A binding site that mixes exposed hydrophobic side chains with charges of both signs poses a chemical problem: a binder must cover the greasy groups while compensating any polar group that it strips of water. The Fe-S cluster assembly iron-binding protein IscA from Clostridiaceae presented such a site, formed mostly of helix and loops, to an antibody Fv. All structures and binding changes described here were computed from predicted interfaces, and none was measured.

Target sequence: MEVKMDQTTYEYVKKKGGKISIDLMIPKGCCGGSMIPNIIFNHPPEKKMFKFHKLTYEDLEIYVDKVMDFRDNMVELKLKKKMLIKDIELPTLQLL

Starting Fv: VH: QVQLVQSGAEVKKPGASVKVSCKAFGYNFLIHKLHWVRQAPGQGLEWVGQISPNSGNTRYAQKFQGRVTMTRDTSISTAYMELSRLRSDDTAVYYCARTRYSDDTFLFSWGQGTMVTVSS VL: DIQMTQSPSSVSASVGDRVTIACQASQYISSSLNWYQQRPGKAPQLLIYAADNLESGVPSRFSGSGSGTDFTLTINSLQPEDFATYYCQQGYTDPWTFGGGTKLEIK

Modelled complex:
């Protein structure tokens, strides 16, 4: 599983501490709803660490929940600016 | 209740290929990862690899890389494992097993197994 | 690859006994250790996941403990139906690996 990002995205993650964790969260209405990405600029909690792939992009640490699927097993991170909000998108993420 | 039903026993000669099927019942086939694990007669368990039914993405044990292909047909809720260039030490019961929705670290439910015998 | 070492390889015990099975990983695996029961001629069945979580429908006489590299399966008050082989398995890193098994025989 490989990680890909442009320079702008790299610098943003680096600015945020150089670590990013990506998992899925269930919206309200347990067990039947679509899951959505959840992003934290840190390593996962220690008790959940085993659920994640630990990946490296240059000097960044990228943690991805093992249940997540990405097109061609390639995790792409892309910084998007929407109005006044910056967010990390996952263009290769495969959701149900 | 049984959720994974595998194809029947196979007898093959060295150098041949085998394709084992695993049909899912009673759950959404796309949600859970499927793994393949084998057990040689009188021996322990060996992980072969996994497939995500949703994406078709696979992970293989390095030992099988280049000889194993895992696929699925989502229209009939069926996963397949094909092992090529068979040799006598591939003789084993091959199990498919699925994980649970939010966790791909353990094997929640197992098929009944498929005996593959490789003999000259 | 992470080697999983189970001990003992076999154990004989009486109904009502307490049995302890050990599993050691060659490298740190956090709590990513699972236990399976396999009866002769049957597929394995999940007993315990993530070191100490009892799977639904598994009797409360089964328990798991440990983290890091050293893990234990305990069966309190052994029953005749507990006659089986037990496997530990790590799901921490690829390839997933199993212990060599512990055959539990009833005296």
């Amino acid at each position: 599983m490989e990680v890909k990002m442009d320079q702008t995205t790299y610098e943003y993650v680096k600015k945020k501490g150089g670590k990013i964790s990506i998992d899925l969260m269930i919206p309200k209405g347990c067990c039947g709803g679509s899951m959505i990405p959840n992003i934290i600029f840190n390593h996962p909690p220690e008790k959940k660490m085993f659920k994640f792939h630990k990946l490296t992009y240059e000097d960044l640490e990228i943690y991805v929940d093992k249940v997540m699927d990405f097109r061609d097993n390639m995790v792409e991170l892309k910084l998007k600016k929407k109005m006044l909000i910056k967010d990390i998108e996952l263009p290769t993420l495969q959701l149900l | 209740q049984v959720q994974l039903v595998q194809s029947g026993a196979e007898v093959k000669k060295p150098g041949a290929s085998v394709k084992v099927s695993c049909k899912a019942f009673g759950y959404n086939f796309l949600i859970h990862k499927l793994h393949w694990v084998r057990q040689a007669p009188g021996q322990g368990l060996e992980w072969v690899g996994q497939i995500s039914p949703n994406s078709g993405n696979t992970r293989y044990a390095q030992k099988f890389q280049g000889r194993v292909t895992m696929t699925r047909d989502t229209s009939i809720s069926t996963a397949y494992m094909e092992l090529s260039r068979l040799r006598s030490d591939d003789t084993a019961v091959y199990y498919c097993a699925r994980t649970r929705y939010s966790d791909d670290t353990f094997l929640f439910s197992w098929g009944q197994g498929t005996m593959v015998t490789v003999s000259s | 690859d992470i080697q999983m070492t189970q001990s003992p390889s076999s154990v004989s015990a009486s109904v009502g006994d307490r049995v302890t099975i050990a599993c050691q990983a060659s490298q740190y695996i956090s709590s990513s250790l699972n236990w399976y029961q396999q009866r002769p001629g049957k597929a394995p069945q999940l007993l315990i996941y993530a070191a100490d979580n009892l799977e639904s429908g598994v009797p409360s006489r089964f328990s798991g403990s440990g983290s890091g590299t050293d893990f234990t399966l305990t069966i309190n008050s052994l029953q005749p139906e507990d006659f089986a082989t037990y496997y530990c398995q790590q799901g921490y890193t690829d390839p997933w690996t199993f212990g060599g098994g512990t055959k539990l025989e009833i005296k």

Antibody residues carry H: for the heavy chain or L: for the light chain, and target residues have no prefix. Numbering is sequential along each chain. Each design was built on, and compared with, the best so far, called the incumbent.

In the starting complex, H:K33 formed a salt bridge with D69, while H:S52 and H:S55 hydrogen-bonded to the same aspartate. The helical residue F50 lay against H:T105, L:S32, L:A50 and L:Y92. Elsewhere, H:D103 paired with K51, and H:I31 and H:N54 touched the terminal L96.

Binding was evaluated for L:G91->D with L:P95->T, which hurt predicted binding severely. In CDR-L3, L:G91 had hydrogen-bonded to K66 through its backbone, whereas L:P95 had made no lasting contact. The variant could not be placed reliably on the target. Glycine and proline both have unusual backbone preferences, so either replacement may have distorted the loop.

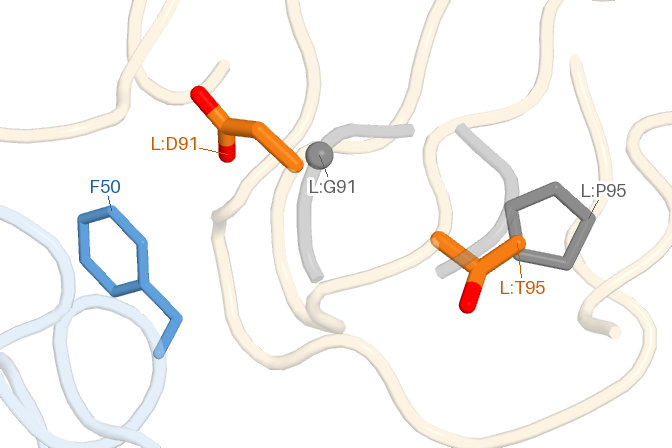
L:G91->D and L:P95->T are overlaid on the earlier pose near F50, with old side chains in gray, new ones in orange and target residues in blue. Dashes in these pictures mark polar contacts in a single prediction; the text follows the consensus of the predictions, so the two can differ.

The form carrying H:S52->K and L:S32->N was predicted to grip the target far less tightly. H:S52 had hydrogen-bonded to D69 and L:S32 had rested against F50, but no dependable complex emerged with their replacements. Although lysine complements aspartate in charge, one or both of the larger side chains may have lacked room.

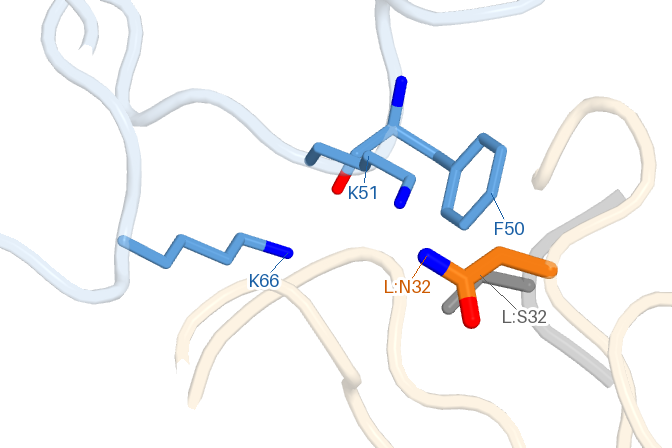
L:S32->N is superimposed on the earlier pose, with F50, K51 and K66.

Predicted affinity with H:N54->L and L:Y92->M showed an improvement over the incumbent. In CDR-H2, the asparagine had touched L96, and the leucine lay against D69 and Q94 instead. L:M92 kept the tyrosine's contact with F50 and its backbone hydrogen bond to K66. Nearby, H:L30 reached L96 and L:S30 reached F50, while L:A50 lost touch with that ring. Leucine may have fitted better against the target's loops, although neither substitution was tested alone. Both were carried forward.

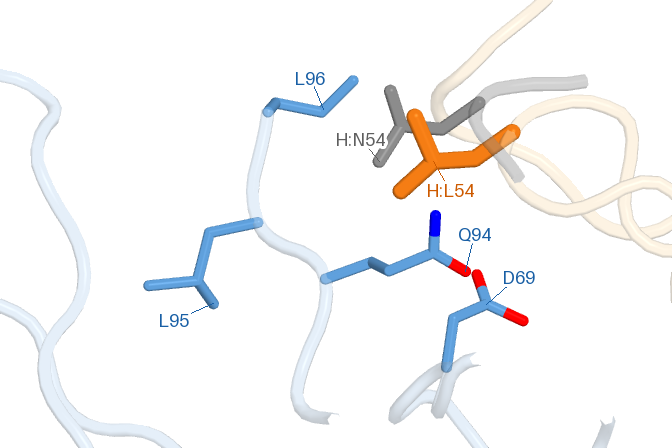
H:N54->L is shown with D69, Q94, L95 and L96.

Modelled binding under H:S102->G and L:M92->Y was essentially preserved. H:S102 in CDR-H3 had only grazed V67, and glycine remained just as marginal beside M35 and V67. The restored tyrosine made the same contacts as methionine. F50 regained L:A50 and lost L:S30, and H:N57 added a hydrogen bond to N73. This hinted that H:L54 mattered more than L:M92 in the preceding gain, though the glycine could have masked a difference. The incumbent stayed.

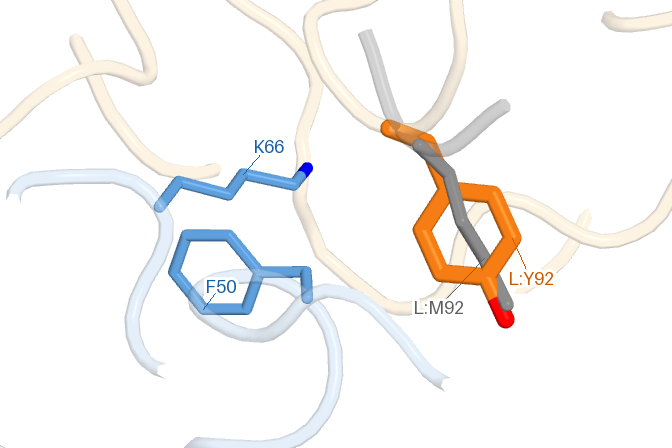
L:M92->Y appears beside F50 and K66.

The design combining H:I31->W and H:D104->K was computed to be strongly affinity-lowering. H:I31 had contacted L96 and H:D104 had contacted K66, and the variant had no trustworthy bound arrangement. Lysine may have been repelled by K66, or tryptophan may have been too bulky beside the target's terminus.

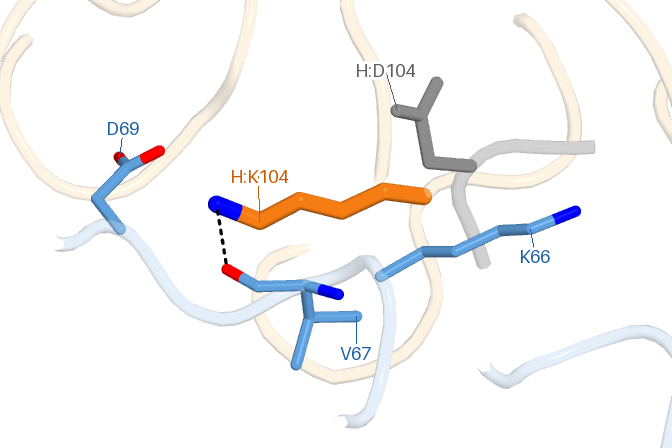
H:D104->K is drawn with K66, V67 and D69.

In the model, H:F108->E appeared to leave the antibody better at binding the target. Neither residue made a persistent target contact from this position at the base of CDR-H3, so the contacts did not explain the gain. An effect on loop conformation or overall charge was possible. The substitution joined the incumbent.

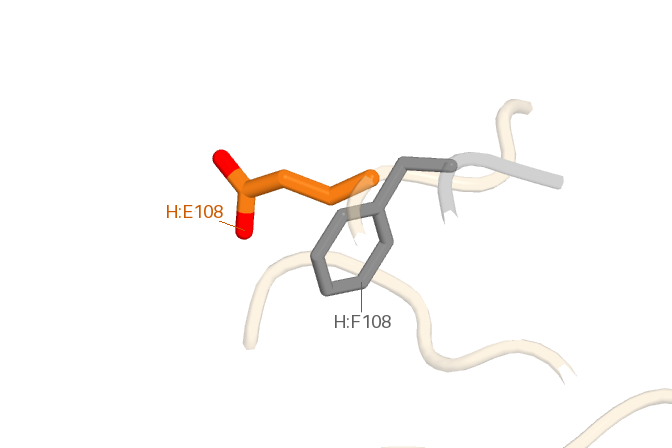
H:F108->E is shown with no target residue close enough to be drawn.

When L:S32->I was evaluated alone, it greatly hurt predicted binding. The serine in CDR-L1 had sat against F50, and with isoleucine the complex could no longer be modelled with confidence. A hydrophobic side chain would ordinarily suit phenylalanine, which suggested that the obstacle was the size or branching of isoleucine.

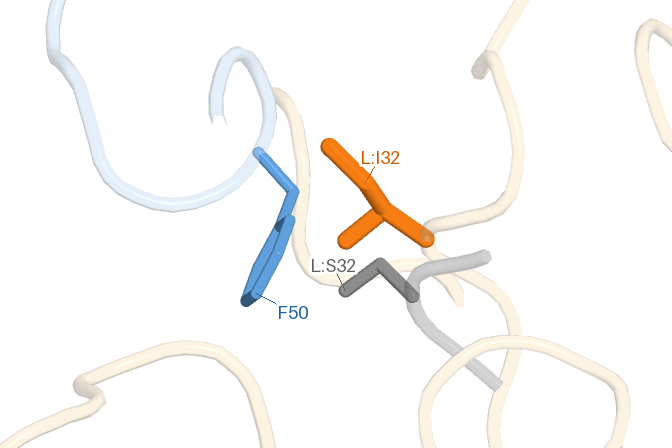
L:S32->I appears next to F50.

The form with H:Y101->A and L:S32->G was predicted to grip the target far more tightly. In the incumbent, H:Y101 had leaned on I26, whereas alanine merely brushed V67. Glycine likewise retained little of the serine's contact with F50. Their neighbours gained, however: L:Y28 hydrogen-bonded to E46, L:S30 bonded to the E46 backbone, and L:S31 met F50. H:D103 lost some close packing with K51 but kept its salt bridge.

Removing bulk may have let CDR-L1 settle against the target helix, a reading consistent with the poor results for designs bearing asparagine or isoleucine at L:32. The share due to the alanine remained unknown, and both substitutions were carried forward.

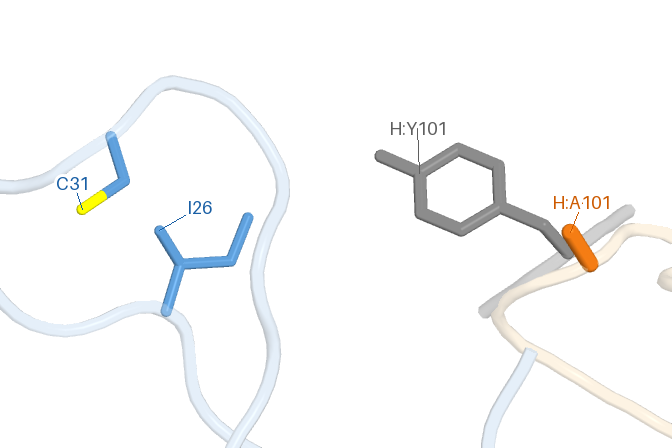
H:Y101->A is shown with I26 and C31.

Computed affinity with H:S55->L and L:M92->L declined from that of the incumbent. H:L55 spread across D69, F70, R71 and Q94 but could not supply the serine's hydrogen bond to D69. L:L92 retained the methionine's contacts, yet L:S30, L:S31 and L:A50 all parted from F50. The cost could have come from covering a carboxylate while removing its partner, from loosening the fit around F50, or from both.

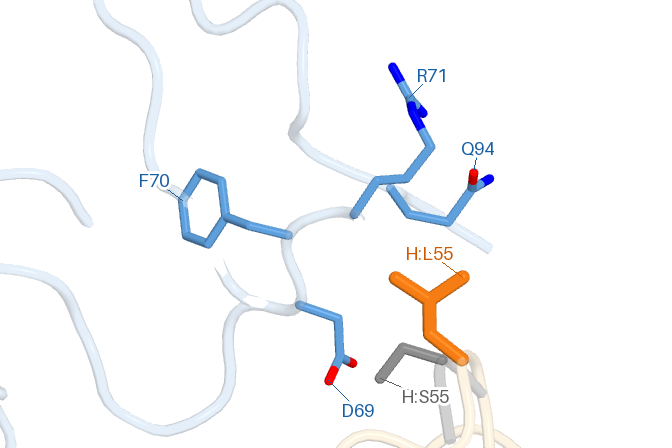
H:S55->L is drawn among D69, F70, R71 and Q94.

Predicted binding under L:Y28->F was about unchanged. Removing the hydroxyl ended the hydrogen bond to E46, but the ring still lay against that residue. The bond apparently added little, perhaps because water could satisfy the glutamate equally well. The incumbent kept its tyrosine.

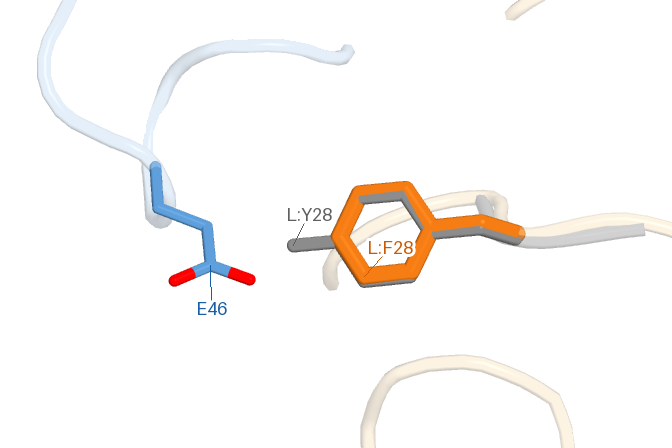
L:Y28->F appears beside E46.

The design with H:K33->R and H:N57->R was predicted to be sharply affinity-lowering. H:R33 preserved the lysine's salt bridge to D69 and its contacts with V67, including the hydrogen bond to that backbone, and also bonded to the K66 backbone. H:R57 kept the asparagine's bond to the F70 backbone and its contact with N73 while reaching D72. Elsewhere, however, H:S55 lost its bond to D69, H:R59 left H53, and H:D103 touched K51 without forming a salt bridge. The larger arginines may have secured their own contacts by displacing those of other residues.

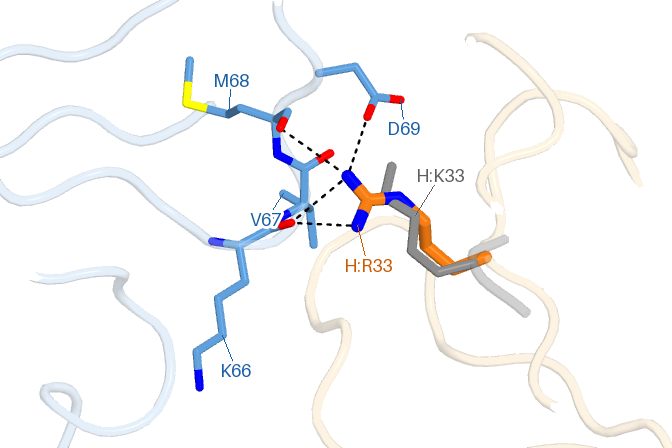
H:K33->R is shown with K66, V67, M68 and D69.

In the model, H:L54->S with H:T105->H appeared to leave the antibody worse at binding. The leucine, which by then lay against Q94 and L95, gave way to a serine that hydrogen-bonded to D69 and touched L96. Histidine contacted F50, as threonine had. An extra bond to the already well-partnered D69 may not have repaid the lost leucine packing, although a poorer fit of histidine was also possible.

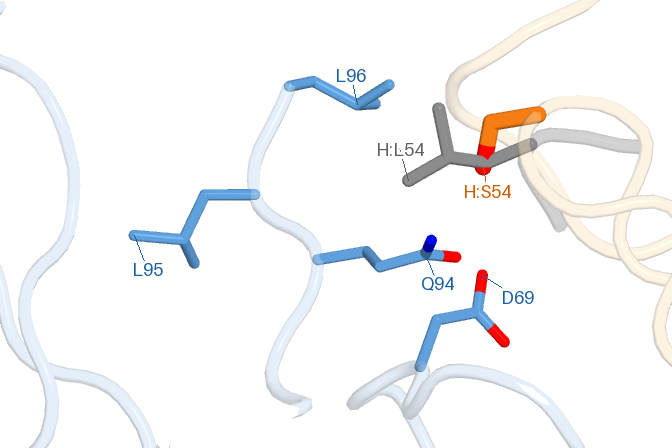
H:L54->S is drawn with D69, Q94, L95 and L96.

Binding was computed for H:D104->F, which hurt it badly. Aspartate had contacted K66, and phenylalanine touched both K66 and V67, but H:K33 lost its hydrogen bond to the V67 backbone. Because this substitution stood alone, the loss could be assigned to it. The ring probably crowded the target loop and disturbed its alignment with H:K33.

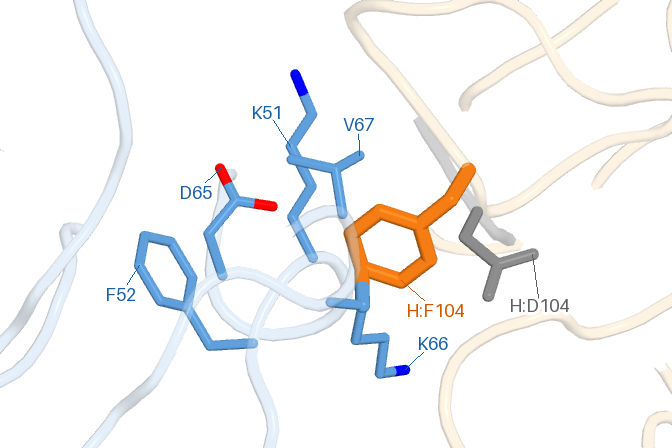
H:D104->F appears with K51, F52, D65, K66 and V67.

The form bearing H:D104->P and L:Y28->W was expected from the model to grip about as tightly as the incumbent. Proline touched K66 and V67, as phenylalanine had, but left the H:K33 hydrogen bond intact. Tryptophan exchanged the tyrosine's bond to E46 for packing against E46 and M49, and L:S30 gained a bond to the K47 backbone. Unless the substitutions offset each other, compactness seemed more important than negative charge at H:104. Neither was retained.

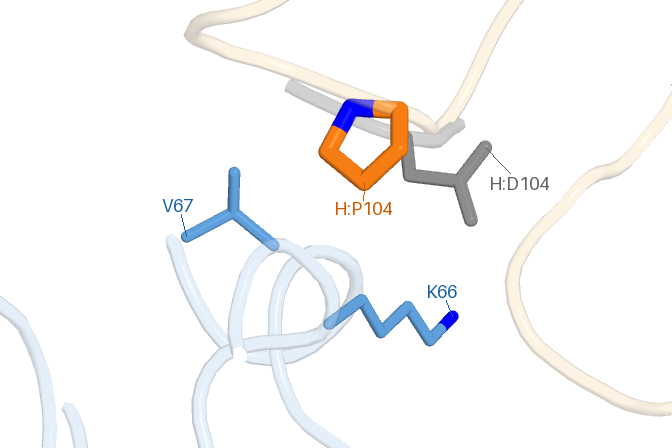
H:D104->P is shown beside K66 and V67.

Predicted affinity with H:S52->D and L:Y28->R fell far below that of the incumbent. The original residues had hydrogen-bonded to D69 and E46, respectively, and the variant found no convincing placement. Arginine could in principle pair with E46, whereas aspartate would face the like charge of D69. Since both designs that replaced H:S52 fared badly, that substitution was the likelier cause, though it was never isolated.

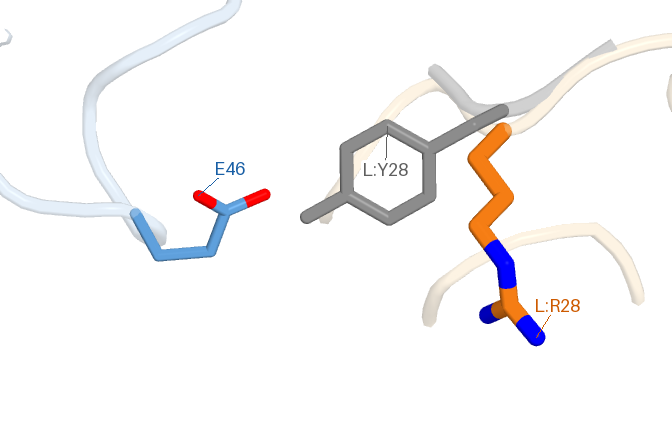
L:Y28->R is laid onto the earlier pose beside E46.

Modelled binding under H:D103->I and L:S30->E was greatly impaired. Isoleucine gave up the salt bridge to K51 and only skimmed K51 and V67. L:S30 had bonded to the E46 backbone and rested on F50; glutamate instead touched M49 and bonded to the F50 backbone, while L:S31 lost contact with F50. The missing charge pair and the rearranged CDR-L1 contacts could each have loosened the predicted hold on the helix.

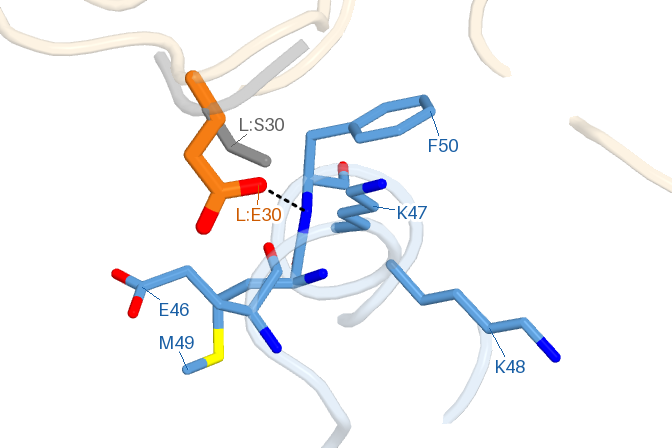
L:S30->E is drawn with E46, K47, K48, M49 and F50.

The best design overall therefore carried H:N54->L, H:Y101->A, H:F108->E, L:S32->G and L:Y92->M. It was predicted to bind far better than the starting Fv, and its interface was modelled with confidence.

Final Fv: VH: QVQLVQSGAEVKKPGASVKVSCKAFGYNFLIHKLHWVRQAPGQGLEWVGQISPLSGNTRYAQKFQGRVTMTRDTSISTAYMELSRLRSDDTAVYYCARTRASDDTFLESWGQGTMVTVSS VL: DIQMTQSPSSVSASVGDRVTIACQASQYISSGLNWYQQRPGKAPQLLIYAADNLESGVPSRFSGSGSGTDFTLTINSLQPEDFATYYCQQGMTDPWTFGGGTKLEIK

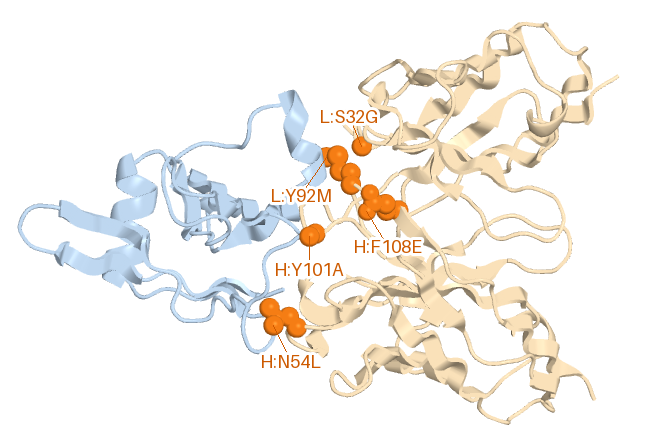
The whole final complex is shown with the target in pale blue, the binder in pale orange and the side chains that differ from the start as orange spheres.

Taken together, the predictions favored a closely fitted polar setting for the target loop around D69. Lysine at H:33 supplied the salt bridge and held the V67 backbone, serines at H:52 and H:55 offered small hydrogen-bond donors, and asparagine at H:57 held the F70 backbone. Beside them, aliphatic residues at H:30, H:31 and H:54 covered the tail from Q94 to L96. The favored CDR-H3 had aspartate at H:103 opposite K51, a compact residue at H:104, alanine at H:101 and, for reasons the contacts left open, glutamate at H:108.

At the helix, the predictions favored glycine at L:32, with F50 surrounded by the small side chains of L:S30, L:S31, L:A50 and H:T105 and by methionine or tyrosine at L:92. The backbones of L:G91 and L:92 engaged K66, and L:28 accepted different aromatic rings beside E46. The changes to avoid were most clearly added bulk at L:32 or H:104. On the less certain evidence of paired substitutions, they also included enlarging the polar residues around D69, placing like charges together, giving up the K51 salt bridge, and replacing the glycine and proline of CDR-L3.